A nanobody against neurocan core protein, one step at a time

The target, from the neurocan core protein of Holothuria leucospilota: MATNSLTGILVVTLLANLCDARVLGDRNIPAATQKCPHLWKEYEDNCFLMYAIPASRADAKKECEEVQGGTLVAILTDRDDEFLESYWNQTSPFTTDIWIGLKRNPDNRDEFFWDNDVSLQHTNWIKGEPNDQDTEEDCVVYIRSKYNIGWNDRECYDYKYPFICMKPRV

The starting binder, a 118-residue nanobody: QVQLQESGGGLVQAGGSLRLSCAASGSTGTIYIMGWYRQAPGKEREFVAAILINGITDYADSVKGRFTISRDNAKNTVYLQMNSLKPEDTAVYYCAVPGFLSPGYFYWGQGTQVTVSS

Predicted starting complex, target first:
Amino acid sequence: MATNSLTGILVVTLLANLCDARVLGDRNIPAATQKCPHLWKEYEDNCFLMYAIPASRADAKKECEEVQGGTLVAILTDRDDEFLESYWNQTSPFTTDIWIGLKRNPDNRDEFFWDNDVSLQHTNWIKGEPNDQDTEEDCVVYIRSKYNIGWNDRECYDYKYPFICMKPRV
Amino acid sequence: QVQLQESGGGLVQAGGSLRLSCAASGSTGTIYIMGWYRQAPGKEREFVAAILINGITDYADSVKGRFTISRDNAKNTVYLQMNSLKPEDTAVYYCAVPGFLSPGYFYWGQGTQVTVSS
């Protein structure tokens, strides 16, 4: 039997409540120590959640934005790369590709932007990338293989990968 | 469509233990998160514990060190081992699974009563 009185159509925030008590008030959460929801990893000013399940780029984006209230992960510094590689190894050690929140501008194929509207400044492209293979690679994966660690452009539709959502700490 | 079936509730004396189980069935696909909530009479439903498919767990402060959540991914089943039970743990315990790509939607079990006597 499924009862949806608390989980109805209203409330993306009710999914967050699997991990905290926000729907009816946060009466049991110590304010001074609560930085990220339950299960989310804190790093600097943000919270991160690895979805160690494969999803299309569109589904990954939708889960992060519409369900979790964040975005696919954005990577702004070398330290962000280091954190994410470590977090990835801890949370999904046998996978070699994950979606990240970088996407090509379809109207200017030399330009990329993050899903969370932060400016592209730092890059970590694998040598020879982005190559826009067949003029169809508008999405971006973080790869770790035997020979390559870094970002690669990838077409958005036929692949499913794990992904990381991020959102600011409250 | 996911159906959740809890079992393992009952009456136990303070200091005792119980093990709850919840099996998921139906068109489940991959279940990323499974969790437990509880509701005492006259109180709001509150978080108890959750576990990700990769085994990472989290707990409410009130149960840390006493309760252990685990899962069997092959059976789509989540467990809650409850040790050192207190009268304050008395509640109906609900298994919960959030719907992937379904904002605001959770699948809930029917609940199982746990009663801890003094």

The site combines a loop bearing the target's His38 and Leu39, a strand and loop running from Met50 to Ile53, and helical surfaces around Glu63 and Thr91. The nanobody starts with CDR1 over the strand, CDR2 reaching from His38 to Thr91, and CDR3 against the Glu63 helix. CDR3 and the framework also meet the target's N-terminal stretch. Numbering is sequential along each chain, with no antibody scheme. All structures and binding effects here are computed, and none is measured. Each step is made on the best design so far, the incumbent, and compared with it.

We begin in CDR3 with P98K, where the proline rests on the target's Leu18. The predicted interaction benefits, and the variant becomes the incumbent. The lysine only grazes the target's Val23, Val67 and Gln68, but the nanobody shifts: its Phe100 gains the target's Ala55, while its Thr30 and Pro103 leave Ile53 and Val67 respectively. Removing the proline may let the loop settle differently, since the lysine itself makes so little contact.

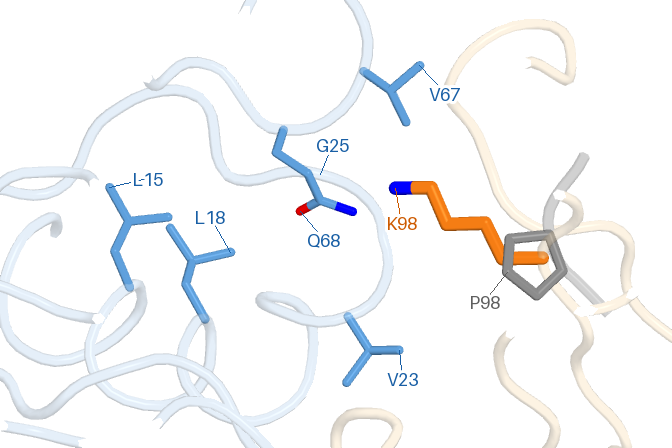
P98K with the target's Leu18, Val23, Val67 and Gln68, showing the old side chain in gray, the new one in orange and target residues in blue. Here and below, any dashes link polar atoms that lie close in one sampled model; the description keeps to bonds found in a majority of the models.

Next is I56V/F106Y. Ile56 in CDR2 lies against the target's Thr91, and Phe106 in CDR3 against Val23. In prediction, this is a neutral change, so the incumbent stays. The valine just brushes Leu39 and Thr91, the tyrosine finds no stable partner, and the binder's Phe100 slips off the target's Ile53. The weakened contacts seem to matter little, unless the two swaps offset each other.

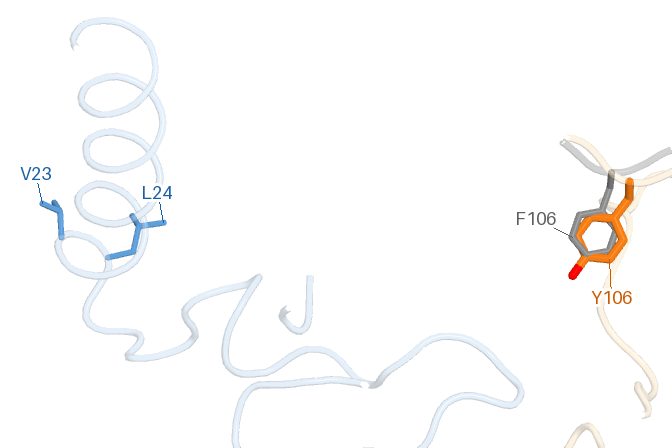
F106Y with the target's Val23 and Leu24.

D58S alters a CDR2 aspartate that packs against the target's His38 and Leu39 and hydrogen bonds to both, reaching Leu39 through its backbone. Compared with the incumbent, the variant shows a large loss of predicted affinity. Serine keeps the packing and the bond to His38, but the backbone bond goes and the pose moves. A carboxylate can probably bridge the two partners in a way that a shorter, neutral hydroxyl cannot.

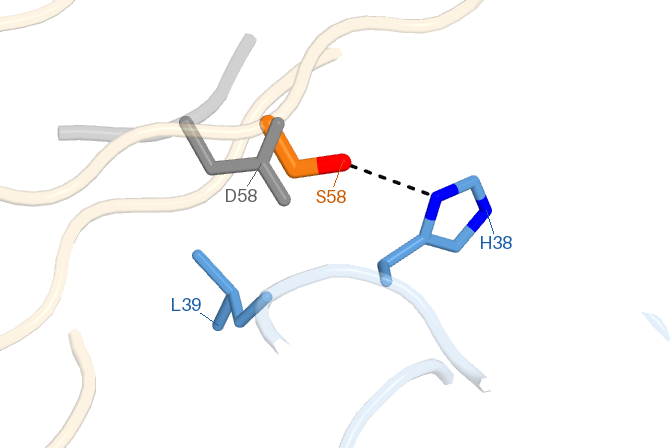
D58S with the target's His38 and Leu39.

In T57M/Y105V, the CDR2 threonine only skims the target's Leu39, and the CDR3 tyrosine has no lasting contact. Predicted affinity is about maintained, and neither swap is kept. The pose shifts, with methionine still skimming Leu39 and valine glancing off the target's Val11 and Thr13. Both positions appear to be peripheral.

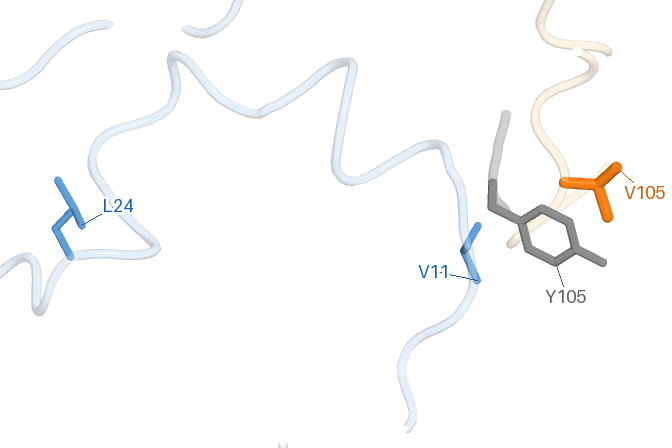
Y105V with the target's Val11 and Leu24.

I53L/F100L changes two hydrophobic residues. The binder's Ile53, in CDR2, meets the target's own Ile53, while Phe100 in CDR3 lies against Tyr51, Ile53, Ala55, Asp59, Glu63 and Phe163. The modelled interaction suffers. The binder's Leu53 makes no consistent contact, and Leu100 holds only Tyr51, Glu63 and Phe163. In the shifted pose, CDR1 picks up the target's Ile53 through Thr30 and the Ala52 backbone through Tyr32, apparently too little to compensate. Either swap could be responsible.

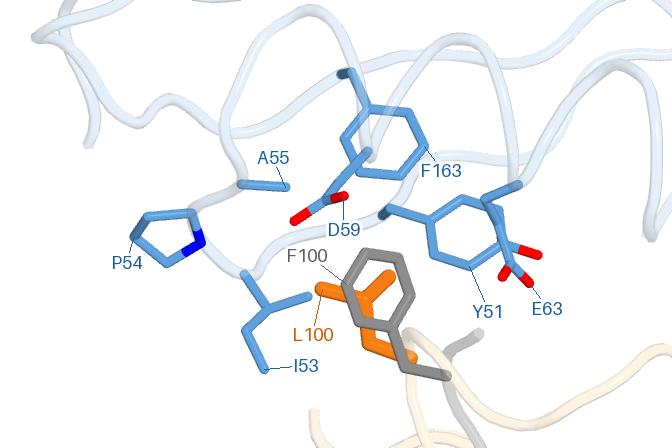
F100L with the target's Tyr51, Ile53, Ala55, Asp59, Glu63 and Phe163.

N54S/F100G pairs a swap at that same phenylalanine with one in CDR2, where Asn54 touches the target's Ala52 and hydrogen bonds to the Thr91 backbone. The prediction is a severe setback. No reliable binding geometry emerges, so there are no new contacts to read. Glycine removes the ring entirely and serine may be too short to reach Thr91, but this step cannot separate the two effects.

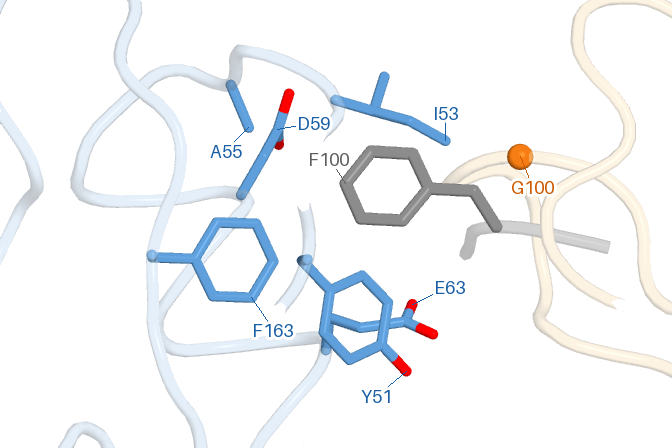
F100G with the target's Tyr51, Ile53, Ala55, Asp59, Glu63 and Phe163.

T30I/G99E changes a CDR1 threonine and a CDR3 glycine, neither in regular contact with the target. Against the incumbent, the variant gains predicted affinity, and both swaps are carried forward. The pose adjusts and Ile30 packs against the target's Ile53, while Glu99 has no steady partner. A larger hydrophobic side chain meeting another is the obvious explanation, but replacing glycine could also restrain CDR3, so the credit belongs to the pair.

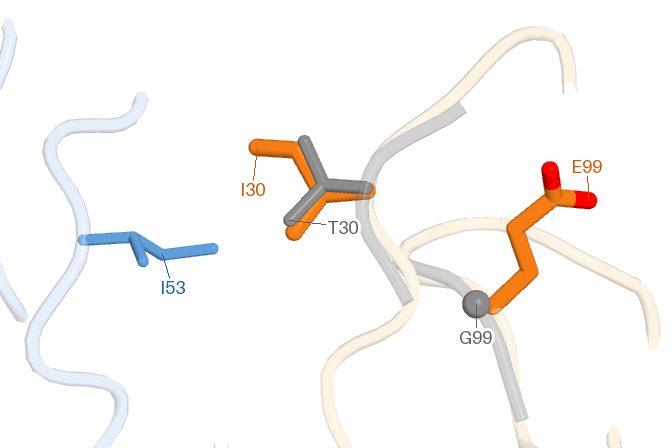
T30I/G99E with the target's Ile53.

Now comes F100G alone, at a ring that currently touches the target's Tyr51, Ile53, Ala55, Glu63 and Phe163. Computed affinity worsens sharply. Again the nanobody cannot be placed with confidence, and this time a single swap is enough. Glycine presumably leaves that largely hydrophobic patch uncovered, and it may loosen the loop too.

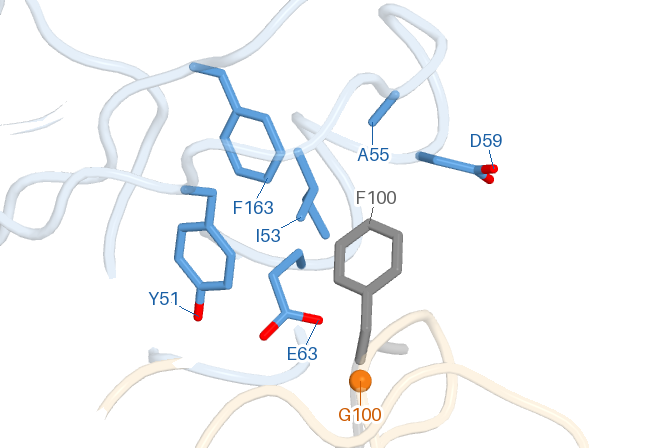
F100G laid onto the earlier design's pose, with the target's Tyr51, Ile53, Ala55, Glu63 and Phe163.

T28S trims a methyl group from a CDR1 residue that stands clear of the target. The predicted interaction is essentially unaffected, and the incumbent stays. Serine makes no stable contact either, so the interface probably has little opportunity to sense the difference.

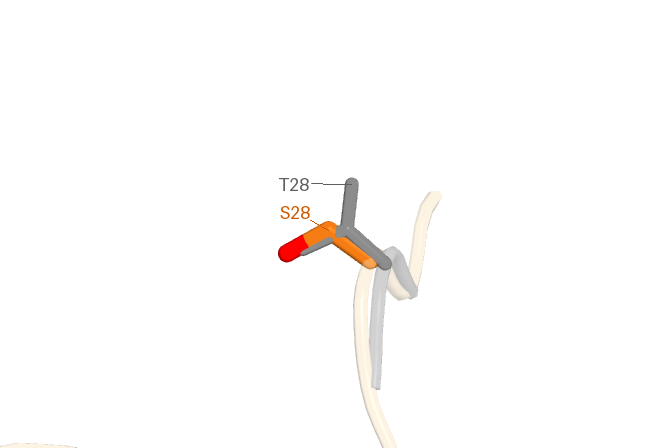
T28S with the old binder laid onto the new pose and no target residue near enough to draw.

Y32G/L52Q involves CDR1 and CDR2. Tyr32 packs against the target's Tyr51 and Ile53 and hydrogen bonds to the backbone of Met50 and Ala52, while Leu52 sits on Leu39 and Leu49. This is a major setback in the prediction. Glycine keeps only a faint touch on Tyr51 and Ile53, and glutamine trades the leucine contacts for a bond to the Met50 backbone. As the nanobody moves, its Pro103 regains Val67 but its Asn54 loses the bond to Thr91. The new contacts seem a poor exchange for so much packing, though neither swap is isolated.

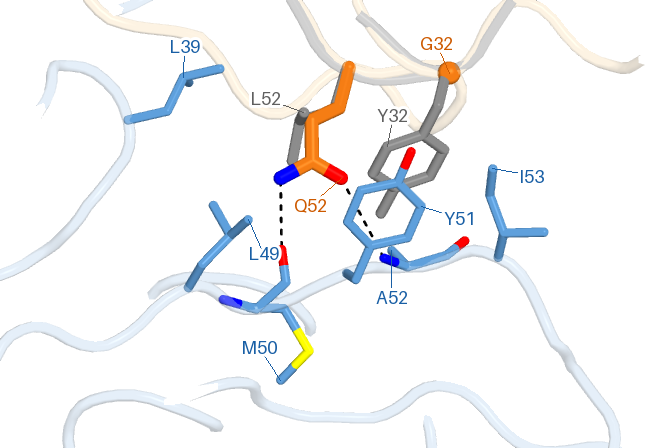
Y32G/L52Q with the old binder laid onto the new pose, showing the target's Leu39, Leu49, Met50, Tyr51 and Ile53.

F106G removes a CDR3 ring that by now has no persistent contact with the target. Relative to the incumbent, predicted affinity rises, and this variant takes its place. Glycine makes no contact either, so the contacts do not explain the gain. An indirect effect on the shape of the loop is possible.

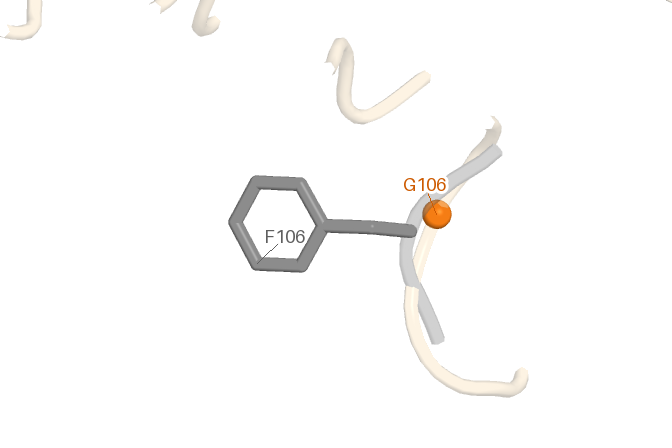
F106G with no target residue near enough to draw.

F100H returns to the phenylalanine that spans the target's Tyr51, Ile53, Ala55, Asp59, Glu63 and Phe163. Modelled affinity is much worse. Histidine holds only Tyr51 and Ile53, adding a hydrogen bond to the Ile53 backbone. The binder's Tyr32 also loses the bonds it makes in the incumbent to Tyr51, Glu63 and Gln68, turning to the Met50 and Ala52 backbone and the target's Ile53. A smaller, polar ring seems to suit this patch poorly, and the disturbance spreads to CDR1.

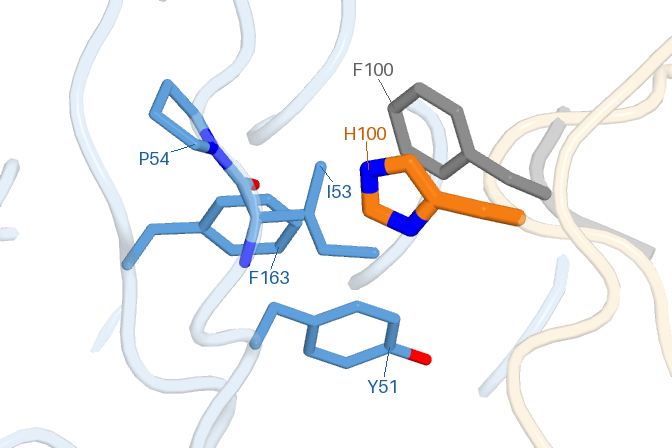
F100H with the old binder laid onto the new pose, showing the target's Tyr51, Ile53, Pro54 and Phe163.

F100A puts a methyl group in place of the same ring, with the same starting contacts. The computed interaction suffers, though less than with histidine or glycine. Alanine reaches only Tyr51, and the binder's Tyr32 again gives up its bonds to Tyr51, Glu63 and Gln68, finding the Met50 backbone. However, the binder's Leu101 moves onto the target's Ala55 and Phe163. That partial cover from a neighbour may soften the loss, so size alone does not rank the replacements.

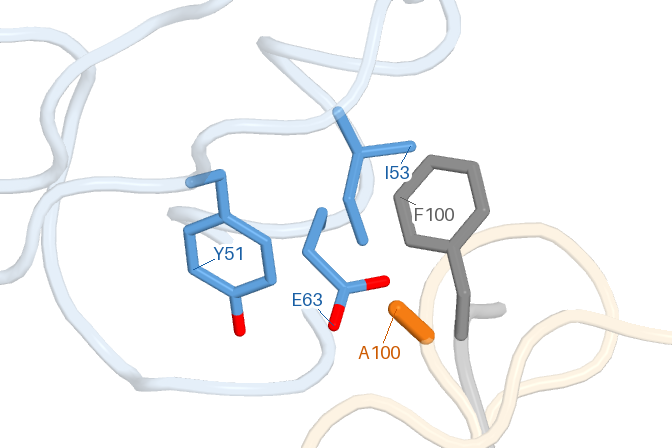
F100A with the old binder laid onto the new pose, showing the target's Tyr51, Ile53 and Glu63.

F100L, now on its own, offers the same patch a branched aliphatic side chain. It is a predicted setback. Leucine retains the target's Tyr51, Ile53, Glu63 and Phe163, but the pose shifts and Ala55 and Asp59 are lost. Hydrophobicity seems to supply only part of what is needed, with the breadth of the flat phenyl ring supplying the rest.

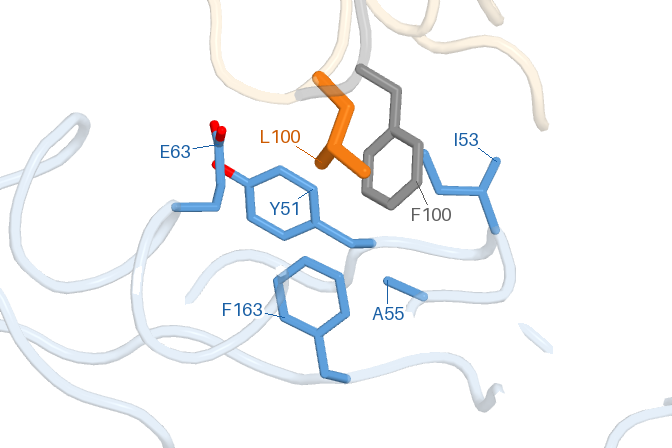
F100L with the old binder laid onto the new pose, showing the target's Tyr51, Ile53, Ala55, Glu63 and Phe163.

L52I/D58L changes two CDR2 residues that share the target's Leu39. Leu52 also touches Leu49, and Asp58 hydrogen bonds to His38 and the Leu39 backbone. Beside the incumbent, the variant shows a steep loss of predicted affinity. It yields no trustworthy pose. A leucine side chain cannot make either hydrogen bond, which fits the earlier serine result, although the different branching of isoleucine at position 52 may contribute.

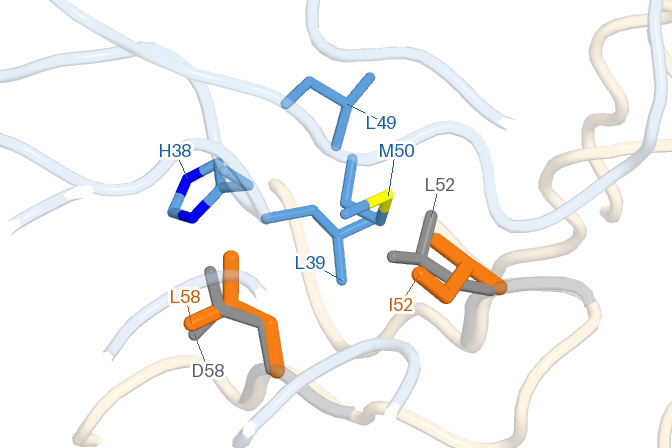
L52I/D58L laid onto the earlier design's pose, with the target's His38, Leu39, Leu49 and Met50.

I30F/A50Y introduces aromatic rings where Ile30 in CDR1 meets the target's Ile53 and Ala50 in CDR2 meets Leu39. Predicted affinity falls heavily. Here too the complex has no dependable arrangement. Tyrosine may be too large for a spot where a methyl group already touches the target, but the phenylalanine could also be at fault.

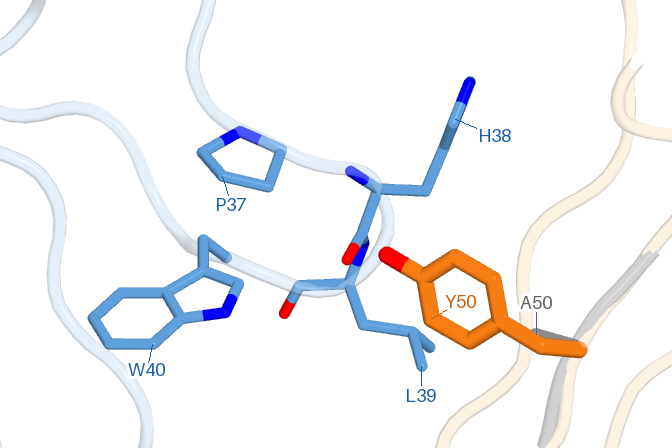
A50Y laid onto the earlier design's pose, with the target's Pro37, His38, Leu39 and Trp40.

The best design overall carries T30I/P98K/G99E/F106G. Its predicted binding is far better than that of the starting nanobody, and its interface is modelled with confidence.

Its sequence: QVQLQESGGGLVQAGGSLRLSCAASGSTGIIYIMGWYRQAPGKEREFVAAILINGITDYADSVKGRFTISRDNAKNTVYLQMNSLKPEDTAVYYCAVKEFLSPGYGYWGQGTQVTVSS

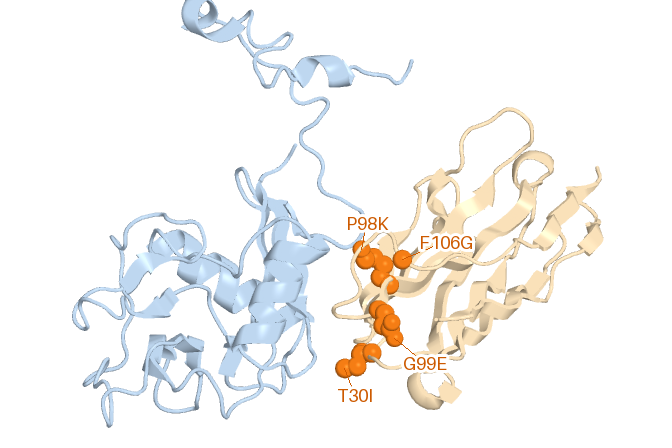
The whole final complex, with the target in pale blue, the binder in pale orange and the side chains that differ from the start as orange spheres.

For this target, the predictions most clearly favor two binder residues. One is phenylalanine at 100, spread over the target's Tyr51, Ile53, Ala55 and Phe163 and reaching Asp59 and Glu63; glycine, alanine, leucine and histidine all fall short. The other is aspartate at 58, hydrogen bonding to His38 and the Leu39 backbone.

Paired swaps give weaker support to the binder's Tyr32, which finally bonds to the target's Tyr51, Glu63 and Gln68, and to Asn54 at the Thr91 backbone. They also point to aliphatic side chains at 30 and 53 against the target's Ile53, and to a small Ala50 and hydrophobic Leu52 against Leu39. The binder's Leu101 lies along the Glu63 helix but is never varied. At the edge of the interface, the predictions prefer lysine to proline at 98 and glycine to phenylalanine at 106, with Glu99 accompanying Ile30, and they tolerate the swaps tried at 28, 56, 57 and 105. They argue against shrinking the ring at 100 or making it polar, removing the carboxylate at 58, and adding bulk at 30 and 50 together.